# Editing a nanobody against sporulation initiation phosphotransferase F

An aspartate sits on a loop of our target, a spot of negative charge beside a proline and a leucine. The target is a bacterial protein, sporulation initiation phosphotransferase F, and the binder is a 118-residue nanobody. Every structure and outcome here is computed, not measured.

Target: MPRGEYIIKNKIRILAVEDEAISALLLNAYLAAQGYECGEAVATGEEAVERAARENPDVVFMDIQLAGKMDGIEAARLIKRNRENTQIVFVTAYSDEETMAGAMKIDPLAYILKPFNIEELKKVIDFMDGRCEN

Starting binder: EVQLQESGGGLVQAGGSLRLSCAASGSISGAIKLGWYRQAPGKQREVVAVIFRSGNTGYVDSVKGRFTISRDNAKNTVYLQMNSLKPEDTAVYYCNVAIVSGGFYDEWGKGTLVTVSS

Computed backbone of the complex, before any changes:
Amino acid sequence: MPRGEYIIKNKIRILAVEDEAISALLLNAYLAAQGYECGEAVATGEEAVERAARENPDVVFMDIQLAGKMDGIEAARLIKRNRENTQIVFVTAYSDEETMAGAMKIDPLAYILKPFNIEELKKVIDFMDGRCEN
Amino acid sequence: EVQLQESGGGLVQAGGSLRLSCAASGSISGAIKLGWYRQAPGKQREVVAVIFRSGNTGYVDSVKGRFTISRDNAKNTVYLQMNSLKPEDTAVYYCNVAIVSGGFYDEWGKGTLVTVSS
């Protein structure tokens, strides 16, 4: 590529899973400001699994505590079973060792404690963009 | 392109200790995740311990309190200190570093074998 020119690359596909409305709005607003289209956040693990199967996201931002019967760890497990290359980023209030140990079995790309750090989200996005560039 | 080299495996008696090293050919300071994984005979590869960029560490229950993951950015090296080893810890151990720095460290190396005898 000649110096001074940019390749317009395809943007990664993002799914946001969060049942708390304010947190979902803030995450979506941040992603939209960065130019990503992720649609309305999903509030249940069951719907997250279904949406992931249909939309084939590159990365899922997943809260562990969700509405419905399925928590985010189980949802993440099913999503990765279906598509191993989908990356899971937990964004959660849970910091206890037992929850983290369960989440680690998913091999998440990141485990982000709420209130979330915007810079950490940006680095995850930059990593995923770099992976998808070719 | 950056390469990863694991070392430090070997044969050890139950109750013993080993320190695994994963040397990167480039800087790891920009990594979003650094991790150790293992694959026992007949099993799928599983995560053992992870450092996230925030400094948070995670361990699976079976190694909590016995294993410690650490990093030395000056040496571009990730470590796994393994204490109170059990025969169940016998596996090939792999490291992985999630970083974009002239390439990806997504490839799995050949690993380093840890054998814990009873």

Numbering runs sequentially along each chain, without an antibody scheme. Each design is compared with the parent sequence, the best so far.

## 1. Leu34Met

Is Leu34Met, in CDR1, better, worse or a tie? Far worse, by prediction. Leu34 has no steady target contact, yet with methionine no reliable complex emerges. Contacts do not explain this; the leucine may support the nanobody's own fold.

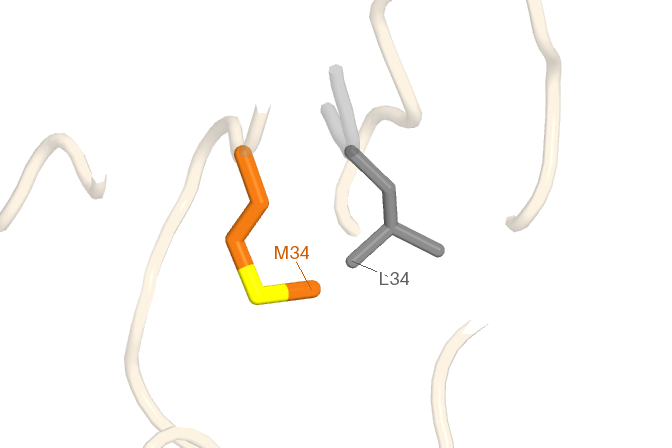
Leu34Met, with the old side chain gray and the new one orange; target residues, blue in these close-ups, are too distant to appear. The close-ups each come from a single predicted structure, whose polar contacts are dashed; the text goes by what most predictions agree on, which may be fewer bonds.

## 2. Arg53Ile

Is it true that Arg53Ile, in CDR2, binds more poorly than the parent sequence? No, it is predicted to bind far more strongly. Arginine holds a positive charge close to the target's Lys123. Isoleucine rests against Lys123 and Glu120, probably relieving repulsion while keeping contact. The edit is carried forward.

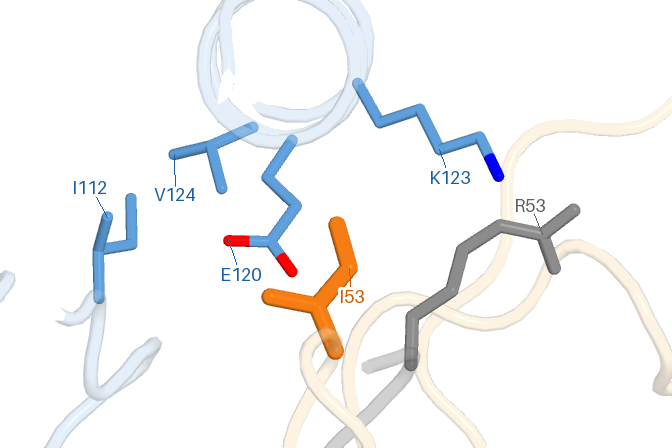
Arg53Ile with target Ile112, Glu120, Lys123 and Val124.

## 3. Ala98Arg and Tyr105His

What would you expect these CDR3 edits to do to binding? The prediction is that they weaken it. Ala98 lies against the target's Phe127, whereas arginine hydrogen-bonds to its Gln87. Tyr105 grazes Phe127, and histidine has no steady contact. The pose shifts, separating binder Ile53 from target Glu120, but neither edit can be blamed individually.

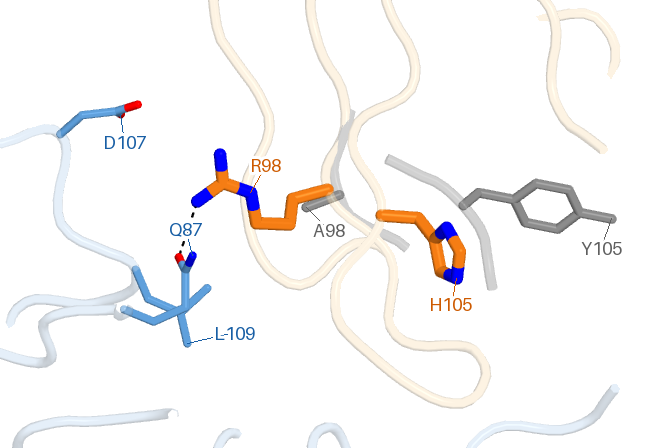
Ala98Arg and Tyr105His with target Gln87, Asp107 and Leu109, the old binder laid onto the new pose.

## 4. Phe52Pro

Where does Phe52Pro, in CDR2, belong: better, worse or tied? It is computed to be far worse. Phe52 nestles among the target's Met100, Met104, Pro108, Ala110 and Tyr111, and with proline the binder finds no convincing placement. This largely hydrophobic patch seems to need the broad ring.

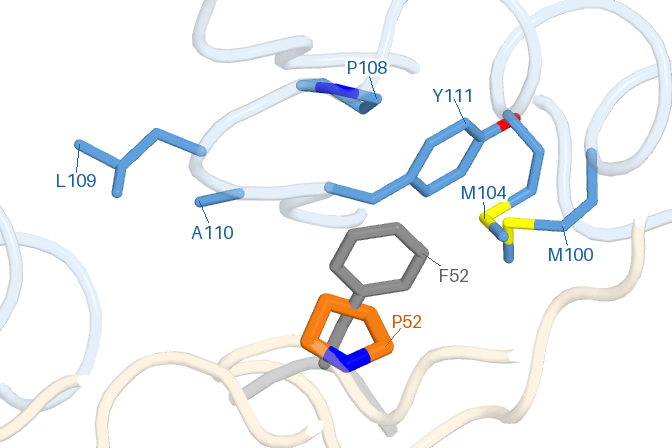
Phe52Pro laid onto the earlier pose, with target Met100, Met104, Pro108 and Tyr111.

## 5. Lys33Ile

A colleague thinks Lys33Ile, in CDR1, weakens binding; do you agree? The prediction does, by a large margin. Lysine forms a salt bridge with the target's loop aspartate, Asp107, and a hydrogen bond to the backbone of Pro108. Isoleucine can make neither, which plausibly explains why the model settles on no trustworthy complex.

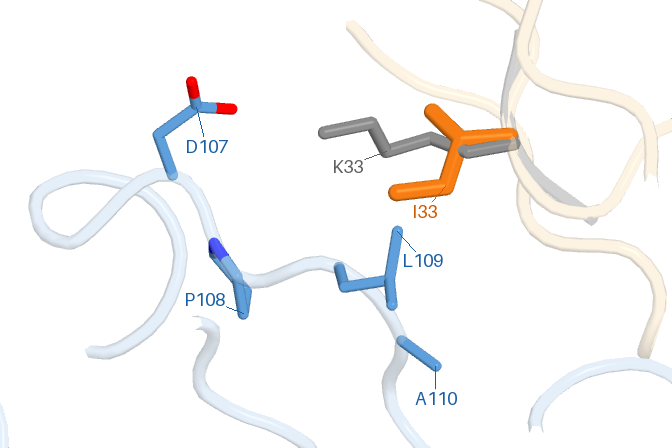
Lys33Ile laid onto the earlier pose, with target Asp107, Pro108 and Leu109.

## 6. Phe104Tyr and Tyr105Ser

How might these CDR3 edits affect binding? They are predicted to strengthen it. Tyr104 keeps phenylalanine's contacts with target Phe127, Gly130 and Arg131 and also reaches Asn134, a polar neighbour that may suit its hydroxyl. Serine, like the tyrosine before it, only brushes Phe127. Elsewhere, binder Val47 meets target Asp107, and binder Asp106 meets Phe127. The credit belongs to the pair, and both are kept.

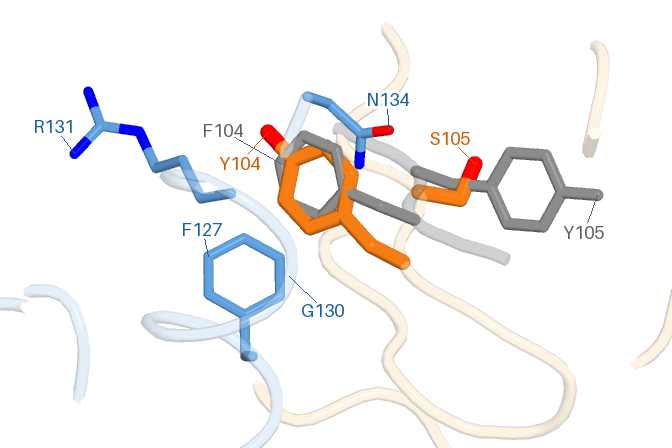
Phe104Tyr and Tyr105Ser with target Phe127, Gly130, Arg131 and Asn134.

## 7. Gly58Arg and Ser105Tyr

Better, worse or a tie for Gly58Arg in CDR2 with Ser105Tyr in CDR3? Far worse, in the model. Gly58 skims the target's Met100 and Met104, while arginine presses against Met100. The restored Tyr105 lacks even serine's faint touch on Phe127. The Val47 and Asp106 contacts just gained disappear. Crowding at 58 is possible, but this pair cannot isolate it.

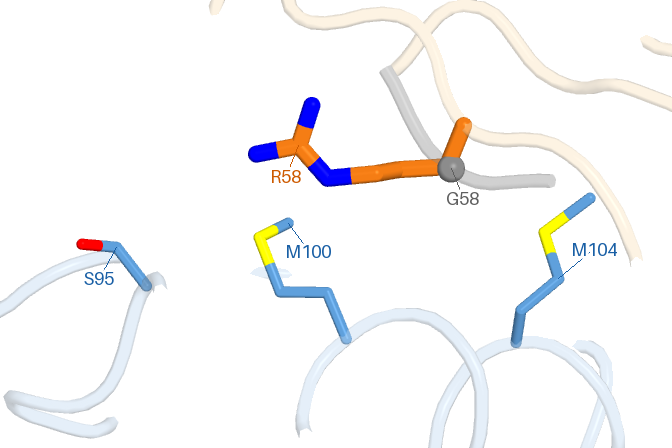
Gly58Arg with target Ser95, Met100 and Met104.

## 8. Lys33Ile and Asn56Phe

Does Lys33Ile in CDR1 with Asn56Phe in CDR2 bind more poorly? Yes, far more poorly by prediction. Lys33's bonds to the target loop are removed again, and a ring replaces an asparagine that lightly touches target Met100, Tyr111 and Leu113. No dependable complex results. Lys33Ile alone has the same effect in design 5, so we learn little about Phe56.

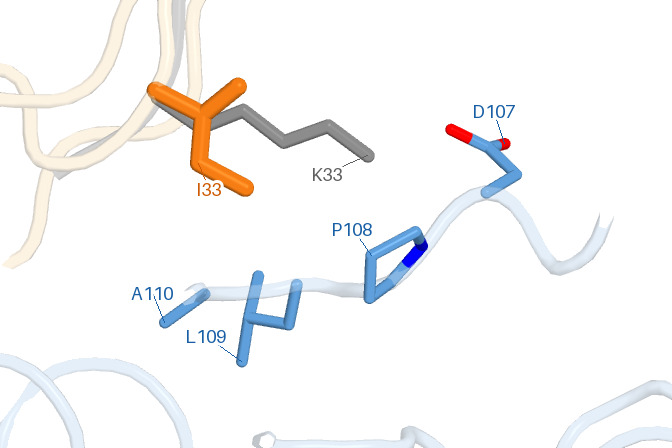
Lys33Ile laid onto the earlier pose, with target Asp107, Pro108 and Leu109.

## 9. Gly58Leu

What should Gly58Leu, in CDR2, do to binding? It is expected to weaken it greatly. Leucine turns glycine's glancing contact with target Met100 and Met104 into a firm one, but the binder's Phe52 loses both methionines. The new side chain seems to gain its place at the ring's expense.

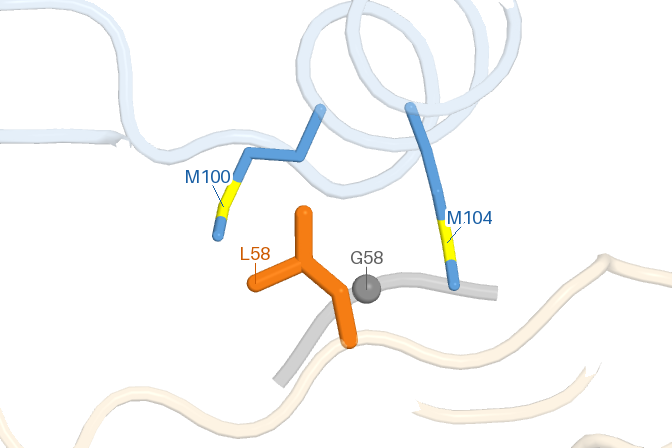
Gly58Leu with target Met100 and Met104.

## 10. Phe52Leu

Would you call Phe52Leu, in CDR2, better, worse or level? The computed answer is far worse. Leucine keeps the target's Met104 and Tyr111 but lets go of Met100, Pro108 and Ala110. Binder Val47 also loses target Met104 and Asp107. Together with proline, this suggests that the patch needs size and shape as well as hydrophobicity.

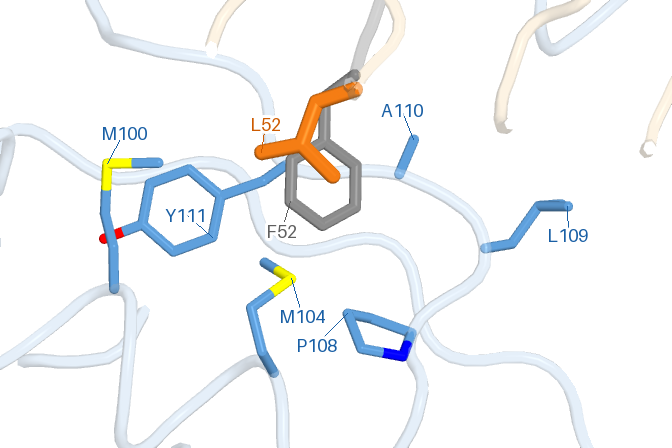
Phe52Leu with target Met100, Met104, Pro108, Ala110 and Tyr111.

## 11. Ser54Tyr

Is a colleague correct to suspect that Ser54Tyr, in CDR2, lowers affinity? Yes, according to the prediction. Serine hydrogen-bonds to the target's Glu120, while tyrosine merely leans on it, and binder Val47 loses target Asp107. A small polar group probably fits beside this carboxylate more easily than a bulky ring.

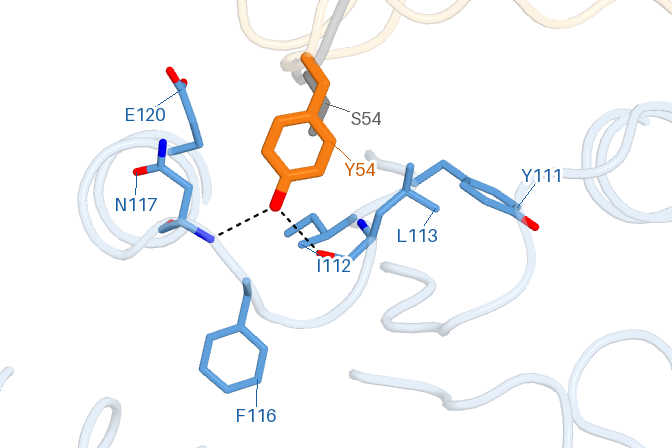
Ser54Tyr with target Tyr111, Leu113 and Glu120.

## 12. Ile53Trp

What, if anything, does Ile53Trp in CDR2 do to binding? Probably nothing, the model says. Tryptophan retains target Glu120 and Lys123 and adds Glu119, while binder Phe52 loses target Met100. Gains and losses may cancel. Both uncharged residues avoid arginine's repulsion, and isoleucine stays.

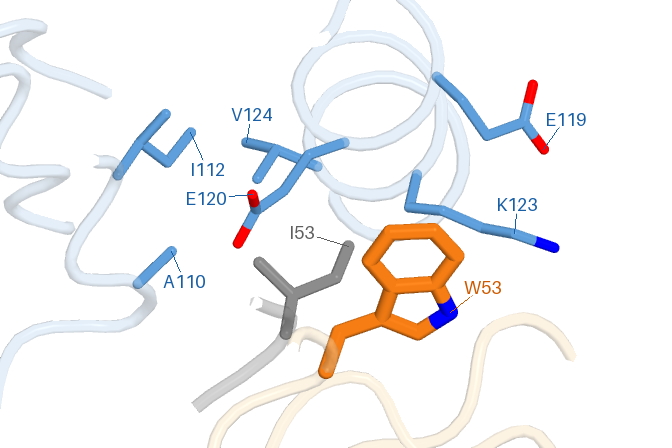
Ile53Trp with target Glu119, Glu120 and Lys123.

## 13. Gly58Tyr

Is Gly58Tyr, in CDR2, a gain, a loss or a tie? A large predicted loss. Tyrosine covers the target's Met100, Ala101 and Met104, well beyond glycine's reach. However, binder Val47 loses target Met104 and Asp107, and binder Lys33 loses target Leu109. Every replacement tried at 58 is bulky and accompanies lost contacts elsewhere, suggesting that glycine lets the surfaces sit close.

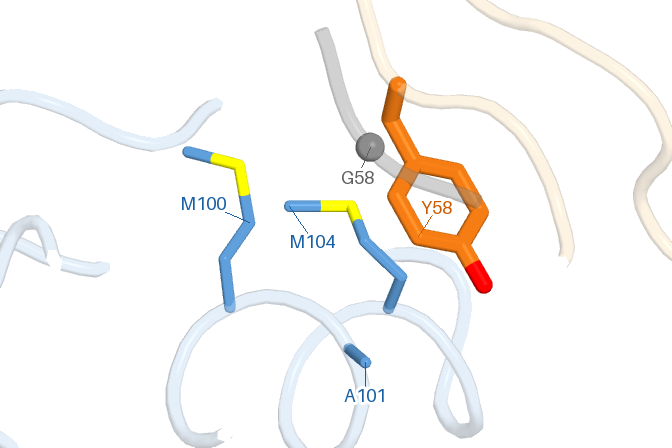
Gly58Tyr with target Met100, Ala101 and Met104.

## 14. Tyr59Leu

Is it true that Tyr59Leu, in CDR2, loosens binding? Yes, predicted binding is weaker. Both side chains make only marginal contact with target Ala101 and Met104, so the contacts offer no explanation.

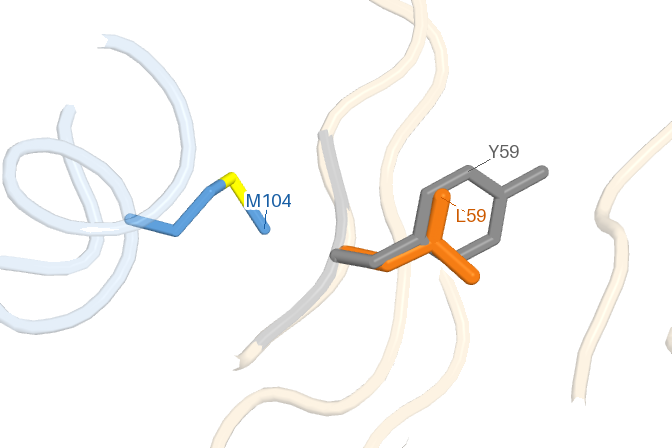
Tyr59Leu with target Met104.

## 15. Tyr59Lys and Ser105Met

What do you expect from Tyr59Lys in CDR2 with Ser105Met in CDR3? Weaker binding is predicted. Position 59 still just grazes target Ala101 and Met104, and 105 still grazes Phe127. Binder Lys64 gains contact with target Glu97, which hardly explains a decline. Losing Tyr59 may matter, as in design 14, but the edits are not separated here.

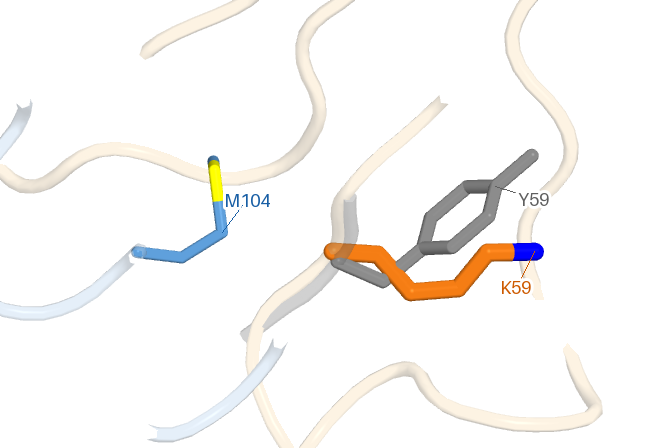
Tyr59Lys with target Met104.

## 16. Ala98Lys

Does Ala98Lys, in CDR3, come out better, worse or tied? Better, by prediction. Lysine keeps alanine's contact with the target's Phe127 and extends to Leu109. No salt bridge appears, so its hydrocarbon stem is the likely contributor. Length alone may not suffice, since arginine in design 3, alongside another edit, turns to Gln87 instead. Lys98 is carried forward.

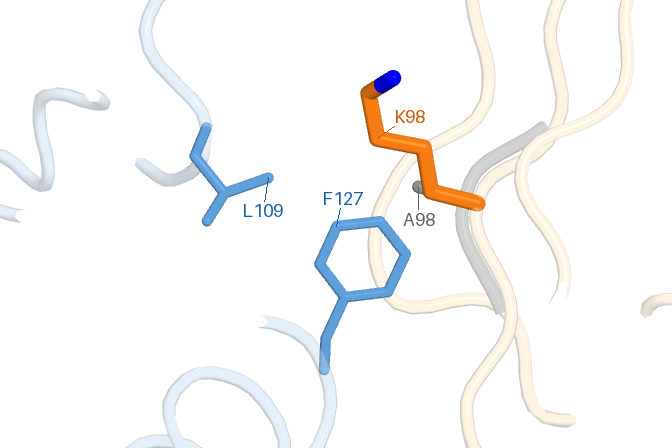
Ala98Lys with target Leu109 and Phe127.

## 17. Ser54Asn

Would you agree with a colleague that Ser54Asn, in CDR2, binds more poorly? No, predicted binding is comparable. In this parent sequence, serine only brushes target Tyr111 and Glu120, while asparagine hydrogen-bonds to Tyr111's backbone. Either small polar residue seems acceptable, and serine stays.

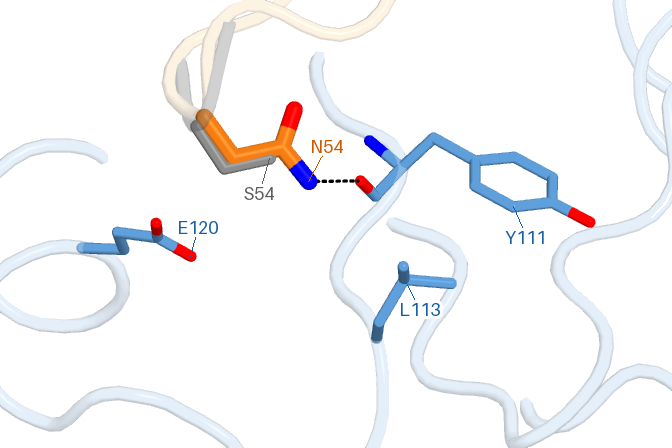
Ser54Asn with target Tyr111, Leu113 and Glu120.

## What this target wants from a binder

The best design is number 16, carrying Arg53Ile, Ala98Lys, Phe104Tyr and Tyr105Ser. It has a confidently modelled interface and is predicted to bind far better than the starting nanobody.

Final binder: EVQLQESGGGLVQAGGSLRLSCAASGSISGAIKLGWYRQAPGKQREVVAVIFISGNTGYVDSVKGRFTISRDNAKNTVYLQMNSLKPEDTAVYYCNVKIVSGGYSDEWGKGTLVTVSS

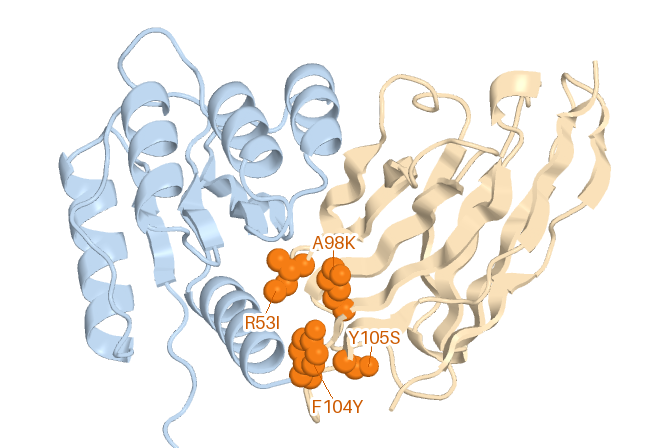
The final complex, with the target pale blue, the binder pale orange and the changed side chains as orange spheres.

At the target's Asp107 loop, the predictions favor lysine at binder position 33, with framework Tyr37 also hydrogen-bonding to the aspartate. On the patch around target Met100, Met104 and Tyr111, they favor phenylalanine at 52, flanked by Val47 and Val50, with glycine at 58.

Beside the target's Lys123, they favor an uncharged hydrophobic residue at 53, either isoleucine or tryptophan, and a small polar one at 54. Target Phe127 is covered by binder Ile32, Lys98, Val100 and Tyr104. Here lysine at 98 is favored for its apparent reach to Leu109, and Tyr104 is favored as a pair with Ser105.

The predictions argue against arginine at 53, bulk at 54 or 58, and giving up Lys33's charge or Phe52's ring. They also favor keeping Leu34 and Tyr59, even though these make little or no contact with the target.